The target is a DUF3558 family protein from Amycolatopsis, possibly a single domain of it.

Target sequence: MTTIKKSFGILTLLSAVAALGGCSKSVDGATESSTPTSPSAPSSSASSAEGSLTGLNQCDLLDQALAGQGFPPAKPTVADSKRTCGSQKLPPSGSSAPSVVVALSLQSGQRYTDNVNHPETARTGHIKKRASIEQPAPLGISGGCQINMAVGENSRVLVVVTSGSDTDGACKMAANVAAAVEPKLPA

Starting binder: NIDFVKSVSKGIPKLKKKYKNKKKIKKFISFIIHLIKEVKKGKISPDEFQFKYVSYRIKYLNN

Predicted structure:
């Protein structure tokens, strides 16, 4: 009669794991957490929401900011369509008023201070409590203004306006649009 | 707006000189020169130019 040999389970198990001794100390701790719980936890998203642009829509934000000002519904721009929407208001027939373009861009992975091409004319400041940079006449071309708003440490929102040759008017409009958008942005 | 097209067009020589060593800005300038030609041919309107100008400036300069 052969004695049952219990020479199985334990042995095989160890040999595999040991090979990964440098695998990761963390493995251990994880195990139980196996409650899987850990993973399924809807909880995780909370920490990443701060300073995140996820869930925001640039066309919706722009339409809300321009409501009642005679702008048509915003549409994705031809370039940079995934991040940027724009709207263009044409003057009434016979008016000398300029056409006005307003664009709103949601940019993850960039700080509000990035790509300041004319730093000598840029104006640091705030839209409400939010750190911002205003760039009148970008590239030295009158009639434009751009405002970059900080969103957390690594994201930003741009408001871009062109209005004929009226740089001061473009900056005023950019500030008004930025102020309307600011409350809808994460802290 | 034809005045915006003229303003941009007059600025092109200075832009080319100032940004000759900036690859993305040079690509933007080249594209804008092409759009100015399209306006002159009547293939796009000055308003269409203005909208595209803003769009491509964001793409090339704020990427």
């Amino acid at each position: 009669m052969t004695t049952i040999k219990k020479s199985f389970g334990i042995l095989t198990l160890l040999s595999a794991v040991a090979a990964l001794g440098g695998c990761s100390k963390s493995v251990d701790g994880a195990t139980e957490s196996s409650t899987p719980t850990s993973p399924s936890a809807p909880s995780s998203s909370a920490s990443s929401a701060e300073g995140s642009l996820t869930g925001l829509n640039q066309c919706d934000l722009l339409d809300q900011a321009l409501a009642g000002q005679g702008f048509p519904p915003a549409k994705p721009t031809v370039a940079d369509s995934k991040r940027t929407c724009g709207s263009q208001k044409l003057p009434p027939s016979g008016s000398s008023a300029p056409s006005v373009v307003v664009a709103l861009s949601l940019q993850s992975g960039q700080r509000y201070t990035d790509n300041v091409n004319h730093p000598e004319t840029a104006r640091t400041g705030h839209i409400k409590k939010r750190a911002s940079i205003e760039q009148p006449a970008p590239l030295g071309i009158s009639g434009g203004c751009q405002i970059n708003m900080a969103v957390g440490e690594n994201s930003r929102v741009l408001v871009v306006v062109t209005s004929g040759s009226d740089t001061d008017g473009a900056c005023k409009m950019a500030a008004n649009v930025a102020a309307a958008v600011e409350p809808k942005l994460p802290a | 707006n034809i005045d915006f097209v003229k303003s941009v067009s007059k600025g092109i020589p200075k832009l080319k000189k100032k940004y000759k060593n900036k690859k993305k800005i040079k690509k933007f300038i080249s594209f804008i020169i092409h759009l100015i030609k399209e306006v002159k041919k009547g293939k796009i309107s000055p308003d269409e130019f203005q909208f595209k100008y803003v769009s491509y400036r964001i793409k090339y300069l704020n990427n």

All structures and effects described here are computed, not measured.

## Mutant 1

Problem: What does F4Y+Y53T do to the starting binder?

Solution: The predicted effect is negative. In helix 1, Phe4 rests on target Thr162, which the more polar Tyr4 only grazes. In helix 3, shortening Tyr53 to threonine gives up packing on target Ile141. Either loss of nonpolar contact could be responsible. The start remains the running best.

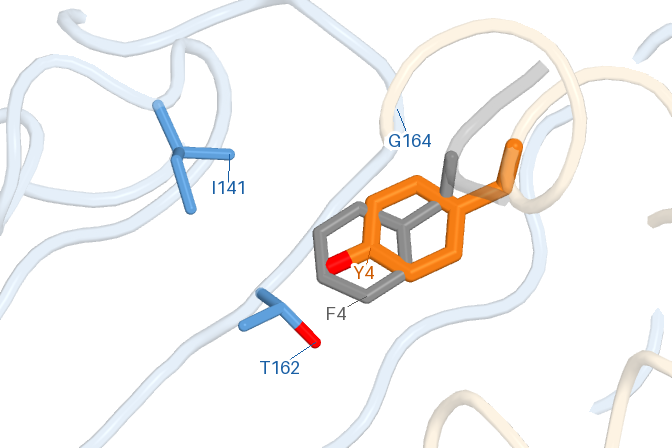
F4Y beside target Ile141, Thr162 and Gly164, with the old side chain gray, the new one orange and target residues blue. Here and below, any dashes link polar atoms that lie close in one sampled model; the discussion ignores those that don't recur across predictions.

## Mutant 2

Problem: How does L15H+Q50R fare?

Solution: It is predicted to be very harmful. In helix 1, His15 keeps leucine's contacts with target Leu139 and Ile141, adding a backbone hydrogen bond to the former. In helix 3, Arg50 loses glutamine's hydrogen bonds to the target backbone at Ser99 and Thr162. Those losses, or histidine's polarity among hydrophobic neighbors, may explain why the pair is dropped.

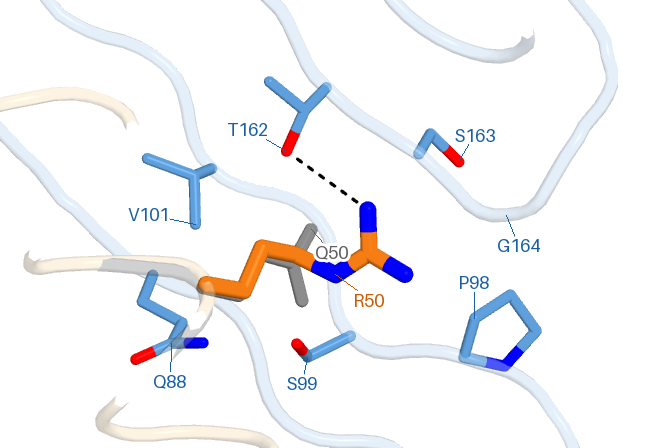
Q50R near target Ser99, Val101 and Thr162.

## Mutant 3

Problem: What follows from Q50W+S55F in helix 3?

Solution: The pair is predicted to be harmless, but brings no gain and is not kept. Trp50 trades glutamine's hydrogen bonds for packing on target Thr162. Phe55 gives up serine's bonds to the target backbone at Val78 and Ala79, but reaches Pro76, Thr84, Cys85 and Gly86. Added packing may offset the lost bonds.

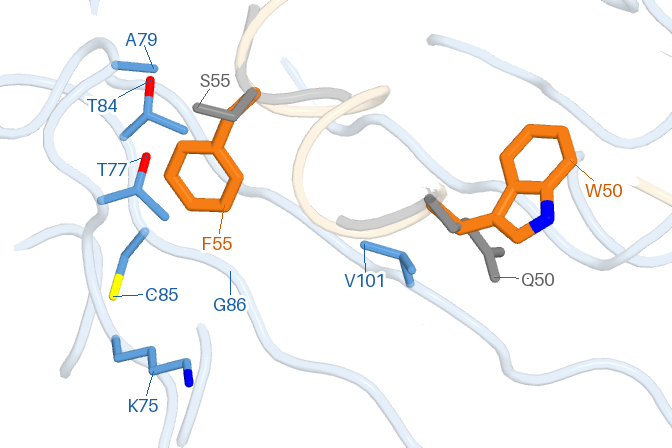
S55F and Q50W with target Thr77, Thr84, Gly86 and Val101.

## Mutant 4

Problem: What happens with Y53W+V54Q?

Solution: The predicted effect is neutral, so the running best stands. Trp53 covers target Ile141 as tyrosine does. Val54 sits on the target's strand residues Val101, Val160 and Thr162, and Gln54 hydrogen bonds to the backbone of all three, perhaps paying for the burial of its polar amide.

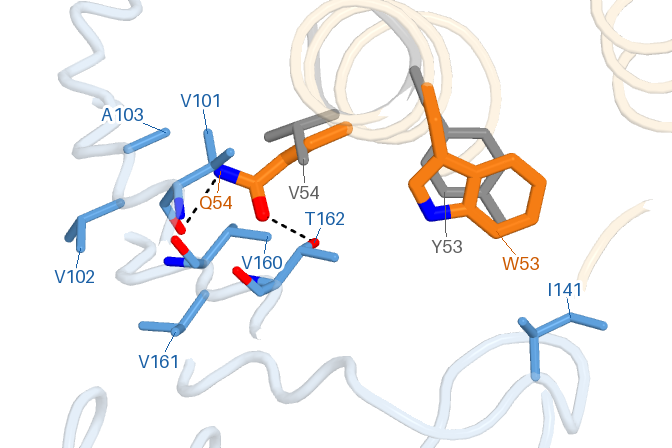
V54Q and Y53W with target Val101, Ile141, Val160 and Thr162.

## Mutant 5

Problem: How does the binder respond to V8P+I58R?

Solution: The predicted effect is strongly negative, and the mutant is discarded. It cannot be placed reliably on the target, so its contacts are unknown. Originally, Val8 touches target Ile141 and Ile58 touches target Val160. Proline may disrupt helix 1, while arginine would bring a long, charged chain to a hydrophobic spot.

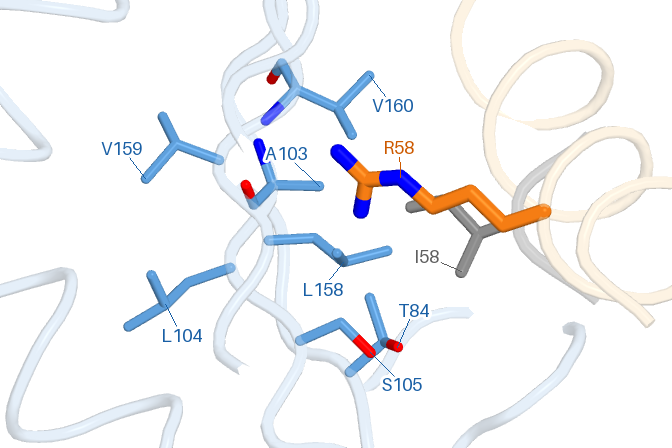
I58R, overlaid on the earlier design's pose, near target Ala103, Leu158 and Val160.

## Mutant 6

Problem: What comes of L15F+N62E?

Solution: The prediction is essentially unchanged, and neither mutation is kept. Phe15 holds target Leu139 but loses Ile141. In the binder's tail, Glu62 forms a salt bridge with target Arg156 in place of asparagine's backbone bond to it. The charges match, yet the pair yields no net gain.

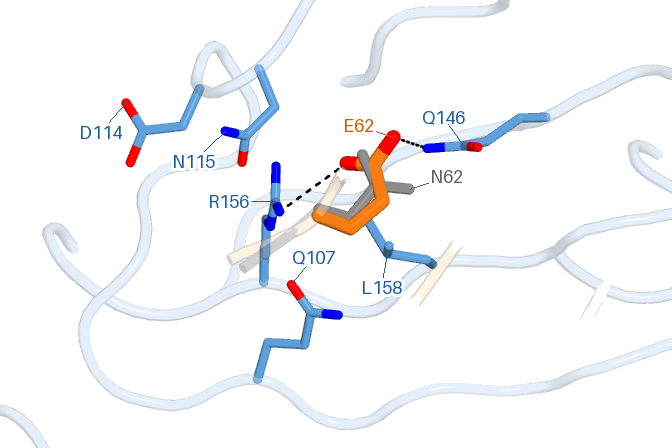
N62E among target Gln107, Gln146, Arg156 and Leu158.

## Mutant 7

Problem: What is the effect of V8P+V54A?

Solution: These mutations are predicted to be harmful and are dropped. Pro8 has no stable target contact, and Ala54 retains only Val101 of valine's three target partners. Both plausibly weaken packing. A pose survives with Pro8 here, which points to Arg58 as a contributor in mutant 5.

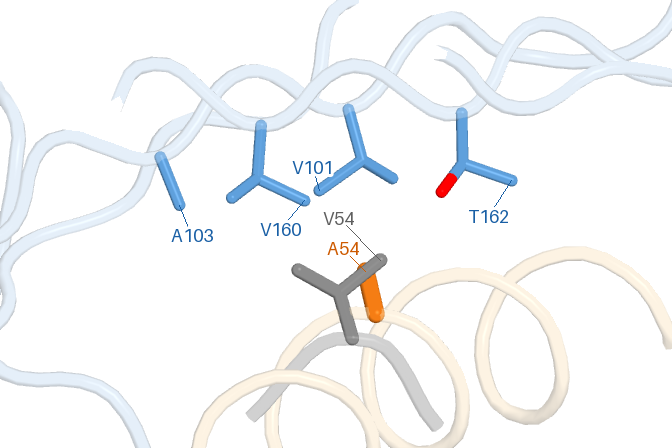
V54A facing target Val101, Val160 and Thr162.

## Mutant 8

Problem: How does F28Y+S55E compare with the running best?

Solution: It is predicted to be harmless, with no advantage to carry forward. In helix 2, Tyr28 lies against target Leu139 just as phenylalanine does. Glu55 preserves serine's hydrogen bonds to the target backbone at Val78 and Ala79. Both seem to do the old jobs.

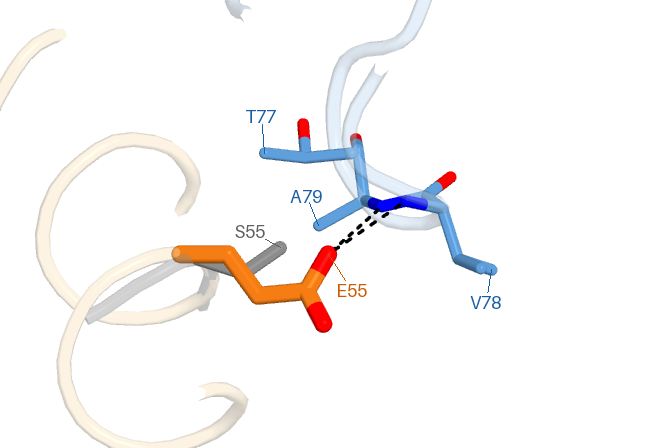
S55E beside target Thr77, Val78 and Ala79.

## Mutant 9

Problem: What does I25L+D47A do?

Solution: The predicted effect is negligible, and the running best stays. Leu25 in helix 2 reaches target Leu139, whereas isoleucine only brushes Asn117. Ala47 in helix 3 loses aspartate's contacts with target Leu90 and Ser99. Its bond to target Gln88 survives because it comes from the binder's backbone.

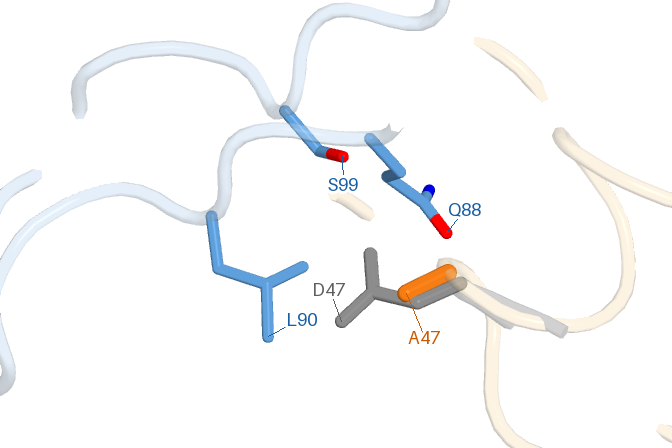
D47A near target Gln88, Leu90 and Ser99.

## Mutant 10

Problem: What happens with F28E+I58A?

Solution: The predicted effect is strongly negative, so both are dropped. Glu28 still meets target Leu139, but sets a charge against a hydrocarbon side chain. Ala58 falls short of target Val160, probably leaving a gap. Either could be costly, though both mutants that replace Ile58 fare much worse.

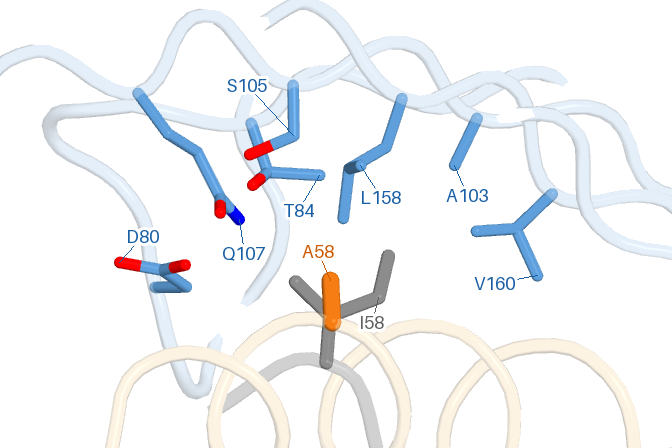
I58A with target Thr84, Ser105, Leu158 and Val160.

## Mutant 11

Problem: How does N1G+L61V fare?

Solution: It is predicted to be helpful and becomes the running best. Gly1 at the binder's tip only skims target Ser99, much like asparagine. Val61 at the end of helix 3 sits on target Leu139, as leucine does. The contacts do not explain the gain.

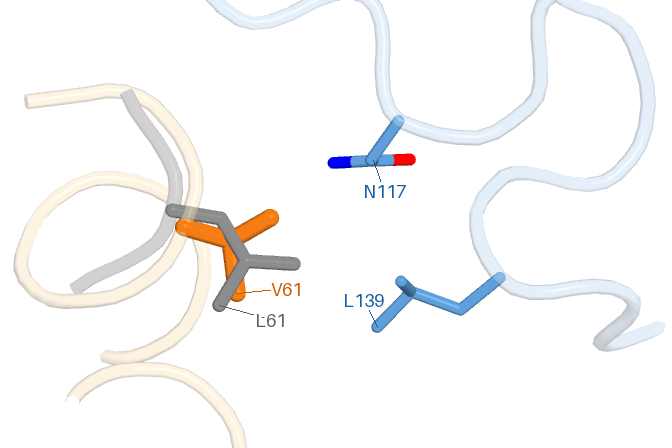
L61V beside target Asn117 and Leu139.

## Mutant 12

Problem: What does F51Y+R57W do to the running best?

Solution: The predicted effect is neutral, and the pair is not kept. In helix 3, Tyr51 holds target Gly86, Gln88 and Val101 but loses phenylalanine's contacts with Lys75, Thr77 and Ser87. Trp57 retains arginine's hydrogen bond to target Gln146 and adds packing on Val160. Loss and gain may cancel.

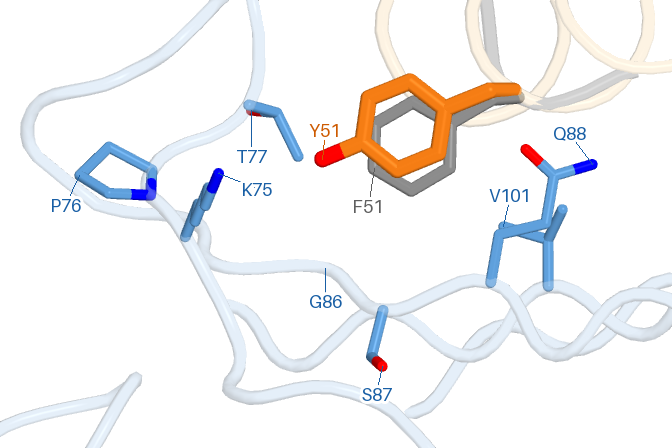
F51Y, with the old binder overlaid on the new pose, near target Lys75, Gly86, Gln88 and Val101.

## Mutant 13

Problem: What follows from V8R+S55G?

Solution: Predicted to be harmless but no better, this pair is set aside. Arg8 leans on target Ile141, which valine now hardly reaches. Gly55 loses serine's packing on target Thr77 and its bond to the Ala79 backbone. With phenylalanine and glutamate also tolerated, position 55 appears permissive.

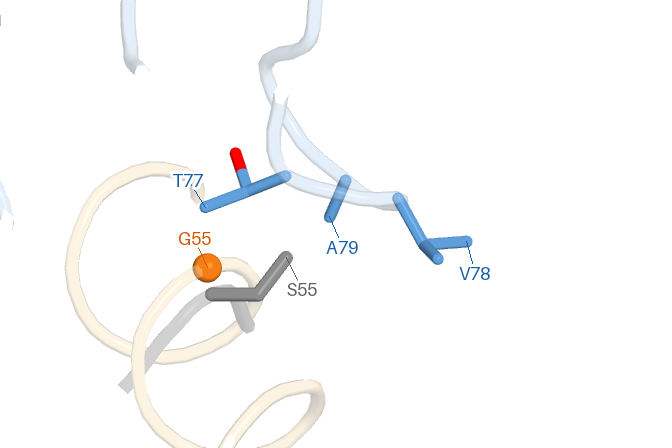
S55G next to target Thr77, Val78 and Ala79.

## Mutant 14

Problem: What comes of Q50E+R57Y?

Solution: The predicted effect is positive, making this the running best. Glu50 lets go of target Ser99, keeps a hydrogen bond to Thr162 and gains one to the Gly164 backbone, a suitable donor for a carboxylate. Tyr57 preserves arginine's contacts with target Pro138, Leu139 and Gln146, while its ring adds packing on Gln146 and Val160. Either mutation, or both, may supply the gain.

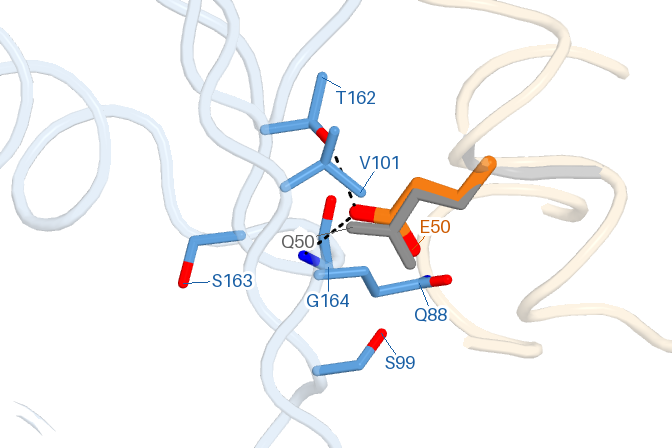
Q50E, with the old binder overlaid on the new pose, near target Ser99, Thr162 and Gly164.

## Mutant 15

Problem: How does the binder respond to Y56N+V61I?

Solution: Little changes in the prediction, so the running best stands. In helix 3, the smaller Asn56 nearly loses tyrosine's contact with target Ala79. Ile61 stays on target Leu139 but lacks valine's backbone bond to Asn117. Neither lost contact seems essential.

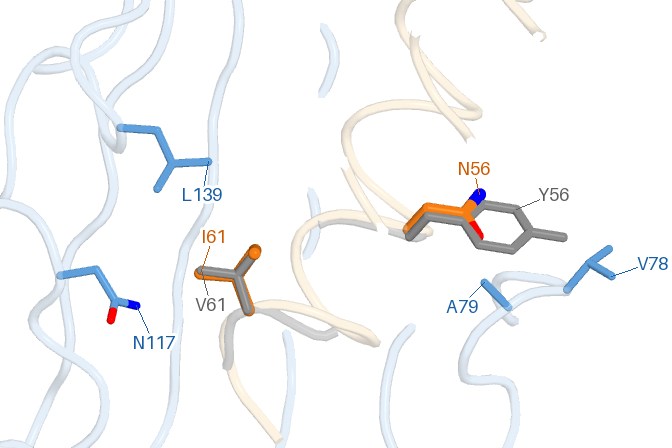
V61I and Y56N with target Ala79, Asn117 and Leu139.

## Mutant 16

Problem: What is the effect of D3L+N62Q?

Solution: The pair is predicted to be harmless, without benefit, and is not kept. Leu3 in helix 1 touches target Gly164 as aspartate does. The longer Gln62 adds side-chain hydrogen bonds to target Asn115, Asn117 and Arg156, while binder Val61 loses its bond to Asn117. Extra polar contacts may merely replace bonds to water.

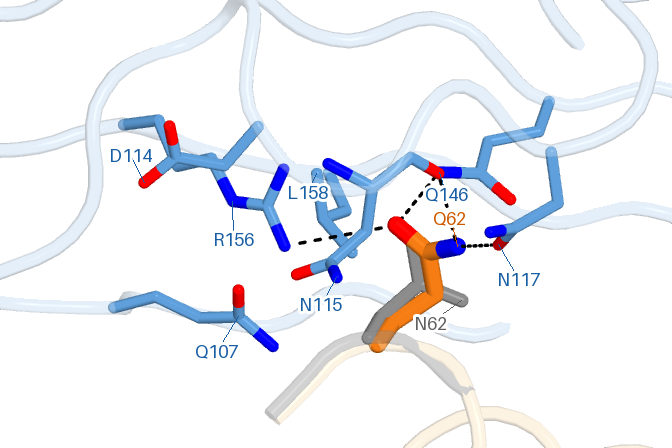
N62Q among target Asn115, Asn117, Gln146 and Arg156.

## What the target wants

The best design overall is mutant 14, which carries N1G+Q50E+R57Y+L61V and is predicted to be far better than the start, with a confidently modelled interface.

Final binder: GIDFVKSVSKGIPKLKKKYKNKKKIKKFISFIIHLIKEVKKGKISPDEFEFKYVSYYIKYVNN

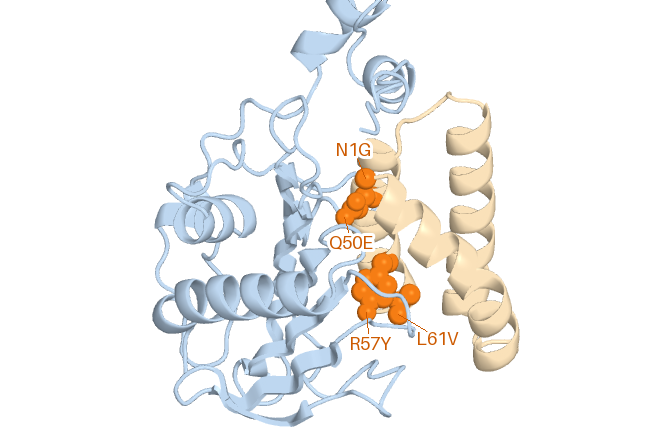
The final complex, with the target pale blue, the binder pale orange and side chains that differ from the start as orange spheres.

The predictions favor helix 3 laid across the target's strands, with binder Phe51 on target Gly86 to Gln88, Val54 on Val101, Val160 and Thr162, and a hydrophobic Ile58 on Val160. Position 54 also accepts a glutamine that bonds to the target backbone. They favor Glu50, bonding to target Thr162 and Gly164, together with Tyr57, packing around Pro138 and bonding to Gln146.

On the target's Leu139 and Ile141 loop, the predictions favor nonpolar cover from binder Phe4, Leu15, Phe28 and Val61, the last introduced with Gly1. Binder position 62 grips target Gln107 and Gln110 through its backbone and accepts asparagine, glutamine or glutamate. Positions 47, 55 and 56 also appear tolerant.

The predictions argue against shrinking binder positions 53, 54 or 58, a charge at 28 or 58, proline at 8, Tyr4, His15 and Arg50. Each appears only in a double mutant, so its individual cost remains an inference.